# Antibody substitutions against a Burkholderia bacteriophage protein

The target is a bacteriophage protein from an unclassified Burkholderia, possibly just one domain of it.

Target sequence: MWIDGIFSHYKFIDRIDSIRHRYGELSITHILEKIMSRIIWGSVNANGSINSGSKDFRVERTDTGKYVITFNTQFSVTPAVVATQNNFGDSGQSNMDGVSAPFVNAGYCQINTGDNSNKFQDRSFGFIAIGS

Starting antibody Fv, numbered sequentially along each chain: VH: EVQLVESGGGLVQPGGSLRLSCAASGFTISDYPIHWVRQAPGKGLEWVAVVYIVDNKKNYADSVKGRFTISADTSKNTAYLQMNSLRAEDTAVYYCSRQNFRYPFLFDYWGQGTLVTVSS VL: DIQMTQSPSSLSASVGDRVTITCRASQDIDSRLAWYQQKPGKAPKLLIYSADKLQSGVPSRFSGSRSGTDFTLTISSLQPEDFATYYCQQLDPATGIATFGQGTKVEIK

This is the structural model for those sequences.
Amino acid sequence: MWIDGIFSHYKFIDRIDSIRHRYGELSITHILEKIMSRIIWGSVNANGSINSGSKDFRVERTDTGKYVITFNTQFSVTPAVVATQNNFGDSGQSNMDGVSAPFVNAGYCQINTGDNSNKFQDRSFGFIAIGS
Amino acid sequence: EVQLVESGGGLVQPGGSLRLSCAASGFTISDYPIHWVRQAPGKGLEWVAVVYIVDNKKNYADSVKGRFTISADTSKNTAYLQMNSLRAEDTAVYYCSRQNFRYPFLFDYWGQGTLVTVSS
Amino acid sequence: DIQMTQSPSSLSASVGDRVTITCRASQDIDSRLAWYQQKPGKAPKLLIYSADKLQSGVPSRFSGSRSGTDFTLTISSLQPEDFATYYCQQLDPATGIATFGQGTKVEIK
Repeated sequence: MWIDGIFSHYKFIDRIDSIRHRYGELSITHILEKIMSRIIWGSVNANGSINSGSKDFRVERTDTGKYVITFNTQFSVTPAVVATQNNFGDSGQSNMDGVSAPFVNAGYCQINTGDNSNKFQDRSFGFIAIGS
Repeated sequence: EVQLVESGGGLVQPGGSLRLSCAASGFTISDYPIHWVRQAPGKGLEWVAVVYIVDNKKNYADSVKGRFTISADTSKNTAYLQMNSLRAEDTAVYYCSRQNFRYPFLFDYWGQGTLVTVSS
Repeated sequence: DIQMTQSPSSLSASVGDRVTITCRASQDIDSRLAWYQQKPGKAPKLLIYSADKLQSGVPSRFSGSRSGTDFTLTISSLQPEDFATYYCQQLDPATGIATFGQGTKVEIK
């Protein structure tokens, strides 16, 4: 009896081979590039230094709780950006501590971090930018 | 080598039109926001317009809004400023400039400028 | 719109003098302030970015500082080649809208 994982693997291989026969190797590369999302991601410290990430972006803390992220190569469209504070490893952190992206462009965005009293604060955060 | 070269300036009557070009070399124009900045003879710098080519976003100074249109043709690696309903106060050297990608608060490259004279 | 009020409009100074030019923003612009030098017949050249960071190739006698919405360009020891007009500039990265100060003409006595 077939195991679903093994069966799915064979179907995936068959799909790739079919595409290769119809369009050639170079055409397959172009098709894959068109359907694959590009992801820039990072863990950023409160001072604006990068803890970890995709290594294709820069961060500048421009003021208290304001961080401009520049992408080493811009997206071909305006990306979607999400972020959240990952402050301190404190399990009691307020659910009201805020993160916003006041602007997003193909080449850069800004992340704002604040406290539960509507004040800008230097906070660590994680972010993901996704587009093409 | 990164360069911006403006062209299309000249003498035009009030109410007339001109189209300025900003030809880019050494970089792909769609990779950066492109701006126009003008300087009237003996006066200071005045920001005019910006285009974010990929984002399809444009902004204009209030003094030119509704009369000027910024655009780009990526196949020619060139930005444009279409100037309509020209007035004497539009007389200036027009620069194109590139907004820096890494520090997006400044202009890192400027062209040499092209003179527009609006006079009867 | 953000207004940039630059002063003085002109000054005369001798070689070796300390020169200070100020620029005030009409509202908070964080550190999003650049300083440019323009010589007659030439395009502006970047000196200082992010209020206090020196552009590559610019002499160390140039420096910038920020106090709230007040920004200062300082030339610690004026040289003959520093005869030029200086502009402050802000750019809102959300919109791309920029504003220049009115300029300061520095003349060598």

All structures and outcomes here are computed by comparing predicted interfaces, and none is measured.

## Candidate 1

Problem: Light-chain Asp30 forms a salt bridge with target Lys66 but also lies against target Asp63, a like charge. Light-chain Ser31 grazes target Thr62. Is light-chain D30G + S31R predicted to make the antibody stick better?

Solution: Yes, predicted binding improves, and this becomes the running best. Gly30 brushes target Thr62 and Asp63, while Arg31 only grazes Thr62. Relief of charge repulsion may outweigh the lost salt bridge, though either substitution could be responsible.

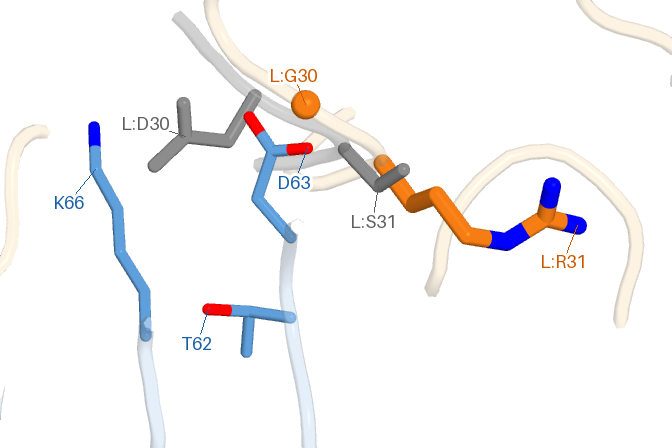
Light-chain D30G + S31R near target Thr62, Asp63 and Lys66, with old side chains gray, new ones orange and target residues blue. The close-ups each come from a single predicted structure, whose polar contacts are dashed; only those that persist from model to model count as bonds in the text.

## Candidate 2

Problem: Heavy-chain Tyr52 rests on target Asn105 and Tyr108, hydrogen-bonding to the latter. Heavy-chain Tyr103 lies against target Glu60. How would predicted binding shift with heavy-chain Y52E + Y103D?

Solution: It would likely weaken sharply, so the running best stays. The model cannot place this antibody reliably. Two aromatic rings give way to acids, which probably sacrifices packing and could make Asp103 repel target Glu60.

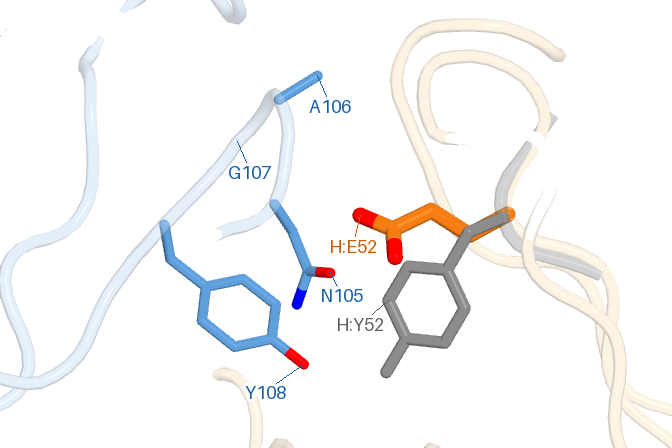
Heavy-chain Y52E, laid onto the earlier pose, near target Asn105 and Tyr108.

## Candidate 3

Problem: Heavy-chain Tyr103 contacts target Glu60, and heavy-chain Phe105 contacts target Thr62. Does heavy-chain Y103V + F105R strengthen modelled binding?

Solution: No, modelled binding gets much weaker, and the pair is dropped. No trustworthy complex emerges. Valine covers less surface than tyrosine, and arginine's charge may be costly to bury where a nonpolar ring sat.

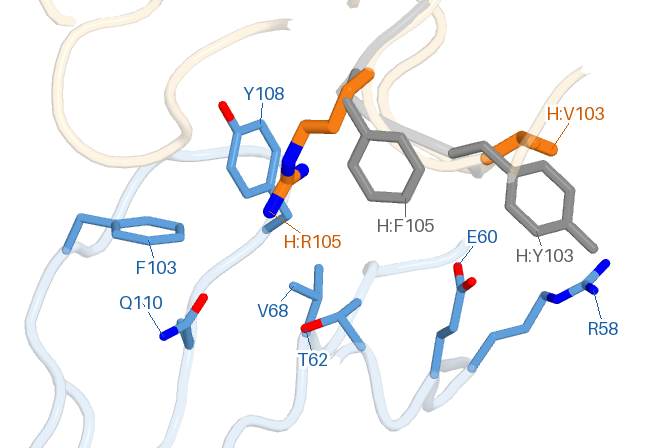
Heavy-chain Y103V + F105R, laid onto the earlier pose, near target Arg58, Glu60, Thr62 and Val68.

## Candidate 4

Problem: Heavy-chain Phe101 sits against target Gln74 and Gly107, and light-chain Ala94 against target Phe103. Does heavy-chain F101M + light-chain A94S improve or worsen predicted binding?

Solution: Neither; the prediction looks neutral, and the running best is unchanged. Met101 touches target Gly107 and Tyr108, while Ser94 still meets target Phe103. Flexible, hydrophobic methionine may replace enough of the ring's packing in this setting.

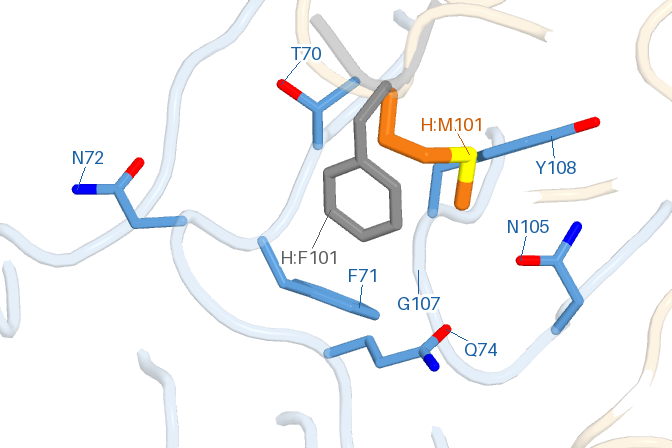
Heavy-chain F101M near target Gln74, Gly107 and Tyr108.

## Candidate 5

Problem: Light-chain Pro93 nestles against target Phe103 and Tyr108, with a backbone hydrogen bond to Tyr108. Light-chain Ala94 also touches that phenylalanine. Would light-chain P93E + A94V be a predicted gain or loss?

Solution: A large predicted loss, and neither substitution is kept. The binding arrangement becomes uncertain. Glutamate may loosen a loop that proline held in shape and put charge against aromatic rings, although the bulkier valine could contribute too.

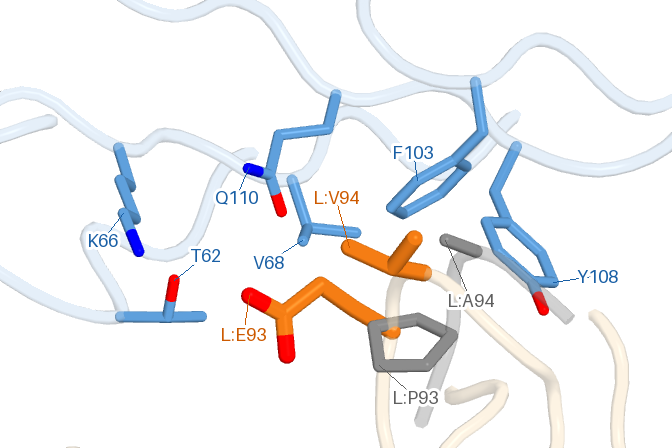
Light-chain P93E + A94V, laid onto the earlier pose, near target Phe103 and Tyr108.

## Candidate 6

Problem: Heavy-chain Pro104 contacts target Val68 and Tyr108, and light-chain Ala94 contacts target Phe103. Is heavy-chain P104L + light-chain A94E tolerated without loss of predicted affinity?

Solution: Yes, and predicted affinity even improves, giving a new running best. Leu104 lies against target Glu60. Glu94 forms a salt bridge with target Lys66 and touches Pro102 and Gln110. Heavy-chain Tyr52 and Lys57 reach target Phe103, while heavy-chain Arg102 leaves the like-charged target Arg58. Better charge pairing may explain the gain, but both substitutions share in this rearrangement.

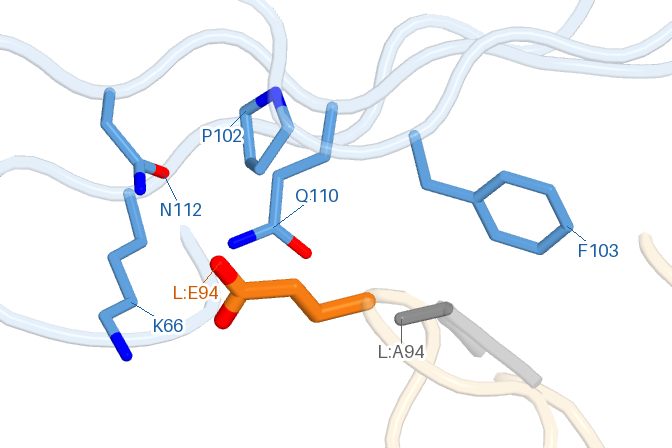
Light-chain A94E near target Lys66, Pro102, Phe103 and Gln110.

## Candidate 7

Problem: Heavy-chain Phe101 now rests on target Thr70, Gly107 and Tyr108, and its backbone hydrogen-bonds to target Arg58. Light-chain Lys53 has no lasting target contact. Is heavy-chain F101M + light-chain K53R expected to improve binding?

Solution: No, predicted binding worsens, so the running best stands. Met101 keeps target Gly107 and Tyr108 but loses Thr70 and the hydrogen bond, and Arg53 makes no lasting contact either. Since F101M was part of a neutral pair earlier, its effect may depend on the surrounding loop, or K53R may act indirectly.

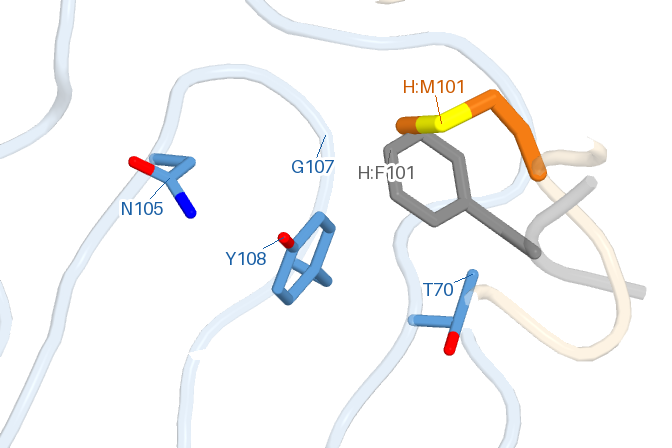
Heavy-chain F101M near target Thr70, Gly107 and Tyr108.

## Candidate 8

Problem: Heavy-chain Gln99 skims target Tyr108, heavy-chain Asn100 makes no stable contact, and light-chain Asp28 sits near the like-charged target Asp63. How would modelled binding respond to heavy-chain Q99L + N100D + light-chain D28R?

Solution: It would probably strengthen, and all three enter the running best. Arg28 settles against target Asp63, plausibly turning repulsion into attraction. Leu99 and Asp100 make no stable target contact but may reshape their loop, as heavy-chain Phe101 gains target Gln74 and heavy-chain Arg102 gains target Asn72. The individual contributions cannot be separated.

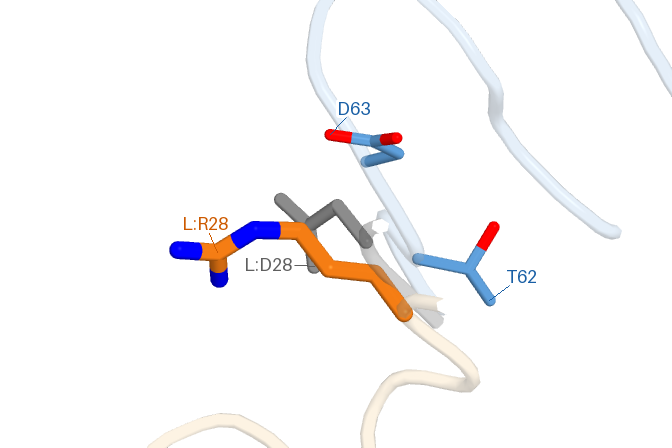
Light-chain D28R near target Thr62 and Asp63.

## Candidate 9

Problem: Light-chain Gly30 lightly brushes target Glu60 and Thr62. Light-chain Glu94 now lies against target Phe103. Does light-chain G30K + E94L strengthen predicted binding?

Solution: No, predicted binding gets far weaker, and the pair is discarded. Leu94 touches target Pro102 and Phe103, while Lys30 meets target Thr62 but approaches the positive Arg61. Light-chain Arg28 loses target Asp63, and light-chain Arg31 loses a backbone hydrogen bond to target Glu60. A side chain at position 30 may displace its neighbors, with charge repulsion adding to the cost.

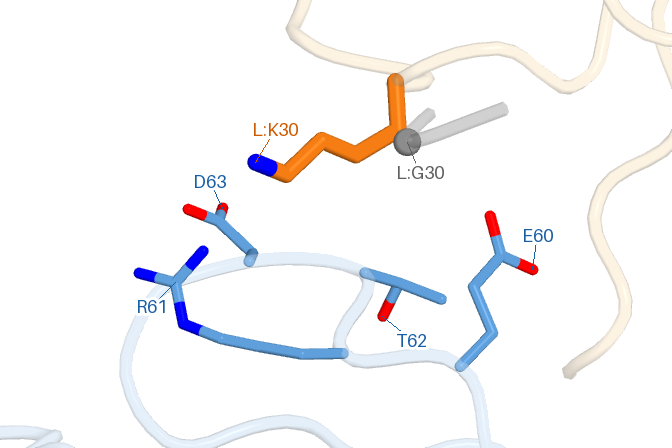
Light-chain G30K near target Glu60, Arg61, Thr62 and Asp63.

## Candidate 10

Problem: Light-chain Gly30 skims target Glu60 and Thr62, and light-chain Glu94 touches target Phe103. Does restoring the starting residues, light-chain G30D + E94A, improve or worsen modelled binding?

Solution: It worsens modelled binding, so the running best holds. Asp30 meets target Thr62, and Ala94 keeps target Phe103. Again light-chain Arg28 loses target Asp63 and light-chain Arg31 loses its hydrogen bond. Opposite charges at position 30 accompany the same losses, suggesting a problem of space or backbone shape, although position 94 changes both times.

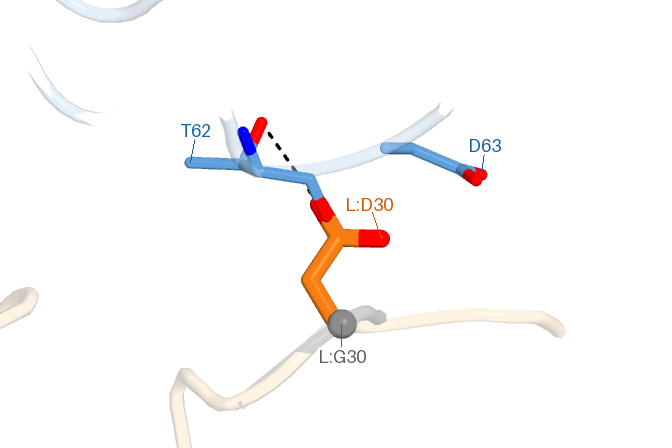
Light-chain G30D, with the old binder laid onto the new pose, near target Thr62 and Asp63.

## Candidate 11

Problem: Heavy-chain Tyr103 rests on target Arg58. Light-chain Arg31 lies along target Glu60 and hydrogen-bonds to it through the backbone, while light-chain Glu94 touches target Phe103. Would heavy-chain Y103T + light-chain R31S + E94A be a predicted gain or loss?

Solution: A predicted loss, and none is carried forward. Thr103 has no lasting target contact, Ser31 only grazes target Glu60, and Ala94 retains target Phe103. Light-chain Arg28 also leaves target Asp63. The shorter side chains probably give up useful reach.

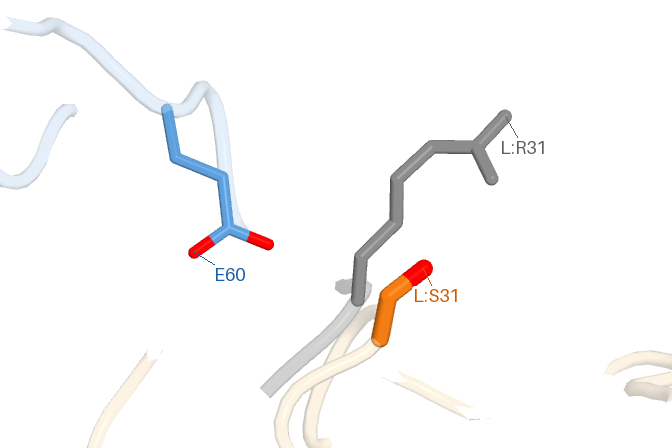
Light-chain R31S near target Glu60.

## Candidate 12

Problem: Light-chain Gly30 has only faint contact with target Glu60 and Thr62, and light-chain Glu94 sits against target Phe103. Is light-chain G30S + E94A tolerated without loss of predicted affinity?

Solution: No, predicted affinity falls, leaving the running best in place. Ser30 hydrogen-bonds to target Glu60 and touches Thr62, and Ala94 keeps target Phe103. However, light-chain Arg28 and Arg31 lose their hold on target Asp63 and Glu60, respectively. Even a small side chain may disturb this loop, though E94A could share the blame.

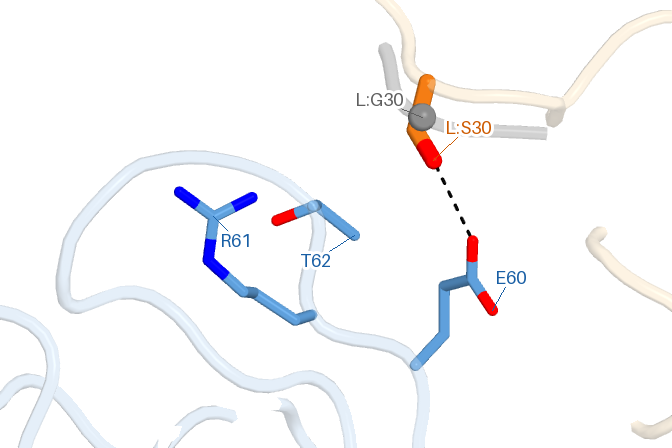
Light-chain G30S near target Glu60, Arg61 and Thr62.

## Candidate 13

Problem: Heavy-chain Tyr52 contacts target Asn105 and hydrogen-bonds to the neighboring Tyr108, against which it also rests. Light-chain Gly30 grazes target Glu60 and Thr62. Is heavy-chain Y52E + light-chain G30L predicted to tighten binding?

Solution: No, predicted binding is much worse, and the pair is set aside. The model finds no dependable placement. Both candidates containing Y52E end this way, which suggests the ring matters, although leucine may also crowd the light-chain loop.

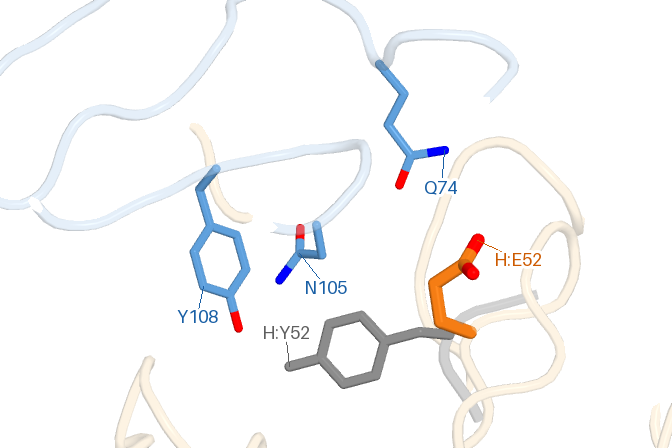
Heavy-chain Y52E, laid onto the earlier pose, near target Gln74, Asn105 and Tyr108.

## Candidate 14

Problem: Heavy-chain Asp31 brushes target Gln74, and light-chain Glu94 lies against target Phe103. How would predicted binding shift with heavy-chain D31S + light-chain E94P?

Solution: It would likely weaken, so the running best remains. Ser31 and Pro94 keep the same partners, and the contacts do not explain the decline.

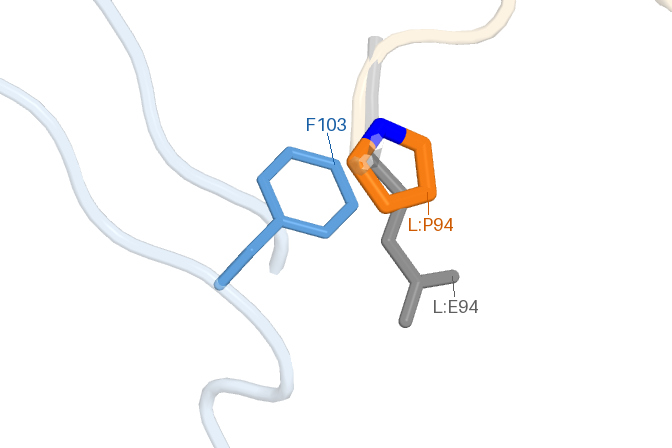
Light-chain E94P near target Phe103.

## What the target wants from a binder

The overall best is candidate 8, predicted to bind far better than the start. It carries heavy-chain Q99L + N100D + P104L and light-chain D28R + D30G + S31R + A94E.

Final sequence: VH: EVQLVESGGGLVQPGGSLRLSCAASGFTISDYPIHWVRQAPGKGLEWVAVVYIVDNKKNYADSVKGRFTISADTSKNTAYLQMNSLRAEDTAVYYCSRLDFRYLFLFDYWGQGTLVTVSS VL: DIQMTQSPSSLSASVGDRVTITCRASQRIGRRLAWYQQKPGKAPKLLIYSADKLQSGVPSRFSGSRSGTDFTLTISSLQPEDFATYYCQQLDPETGIATFGQGTKVEIK

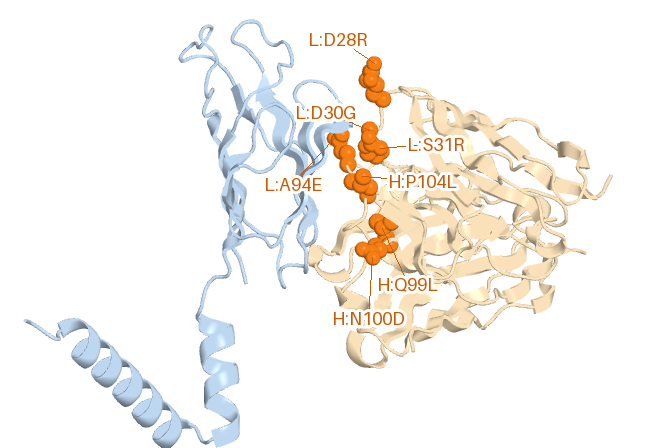
The final complex, with the target pale blue, the binder pale orange and side chains that differ from the start as orange spheres.

The predictions favor ring-shaped side chains around target Tyr108: heavy-chain Tyr52, Phe101 and Phe105, and light-chain Pro93. Heavy-chain Tyr103 covers target Arg58, with heavy-chain Leu104 against target Glu60. Heavy-chain Ser30, Val54 and Asp55, never varied, add hydrogen bonds and packing around target Gln74 to Thr78 and Ala106.

Near the acidic target residues Glu60 and Asp63, the predictions favor arginine at light-chain positions 28 and 31, with glycine at 30. They also favor light-chain Glu94 beside target Phe103. Every candidate that replaces it fares worse, although its salt bridge does not persist in the final model.

The predictions argue against acids facing target Asp63, any tested side chain at light-chain position 30, and charged or small replacements for the interface rings. Because substitutions always come in groups, each preference is an inference.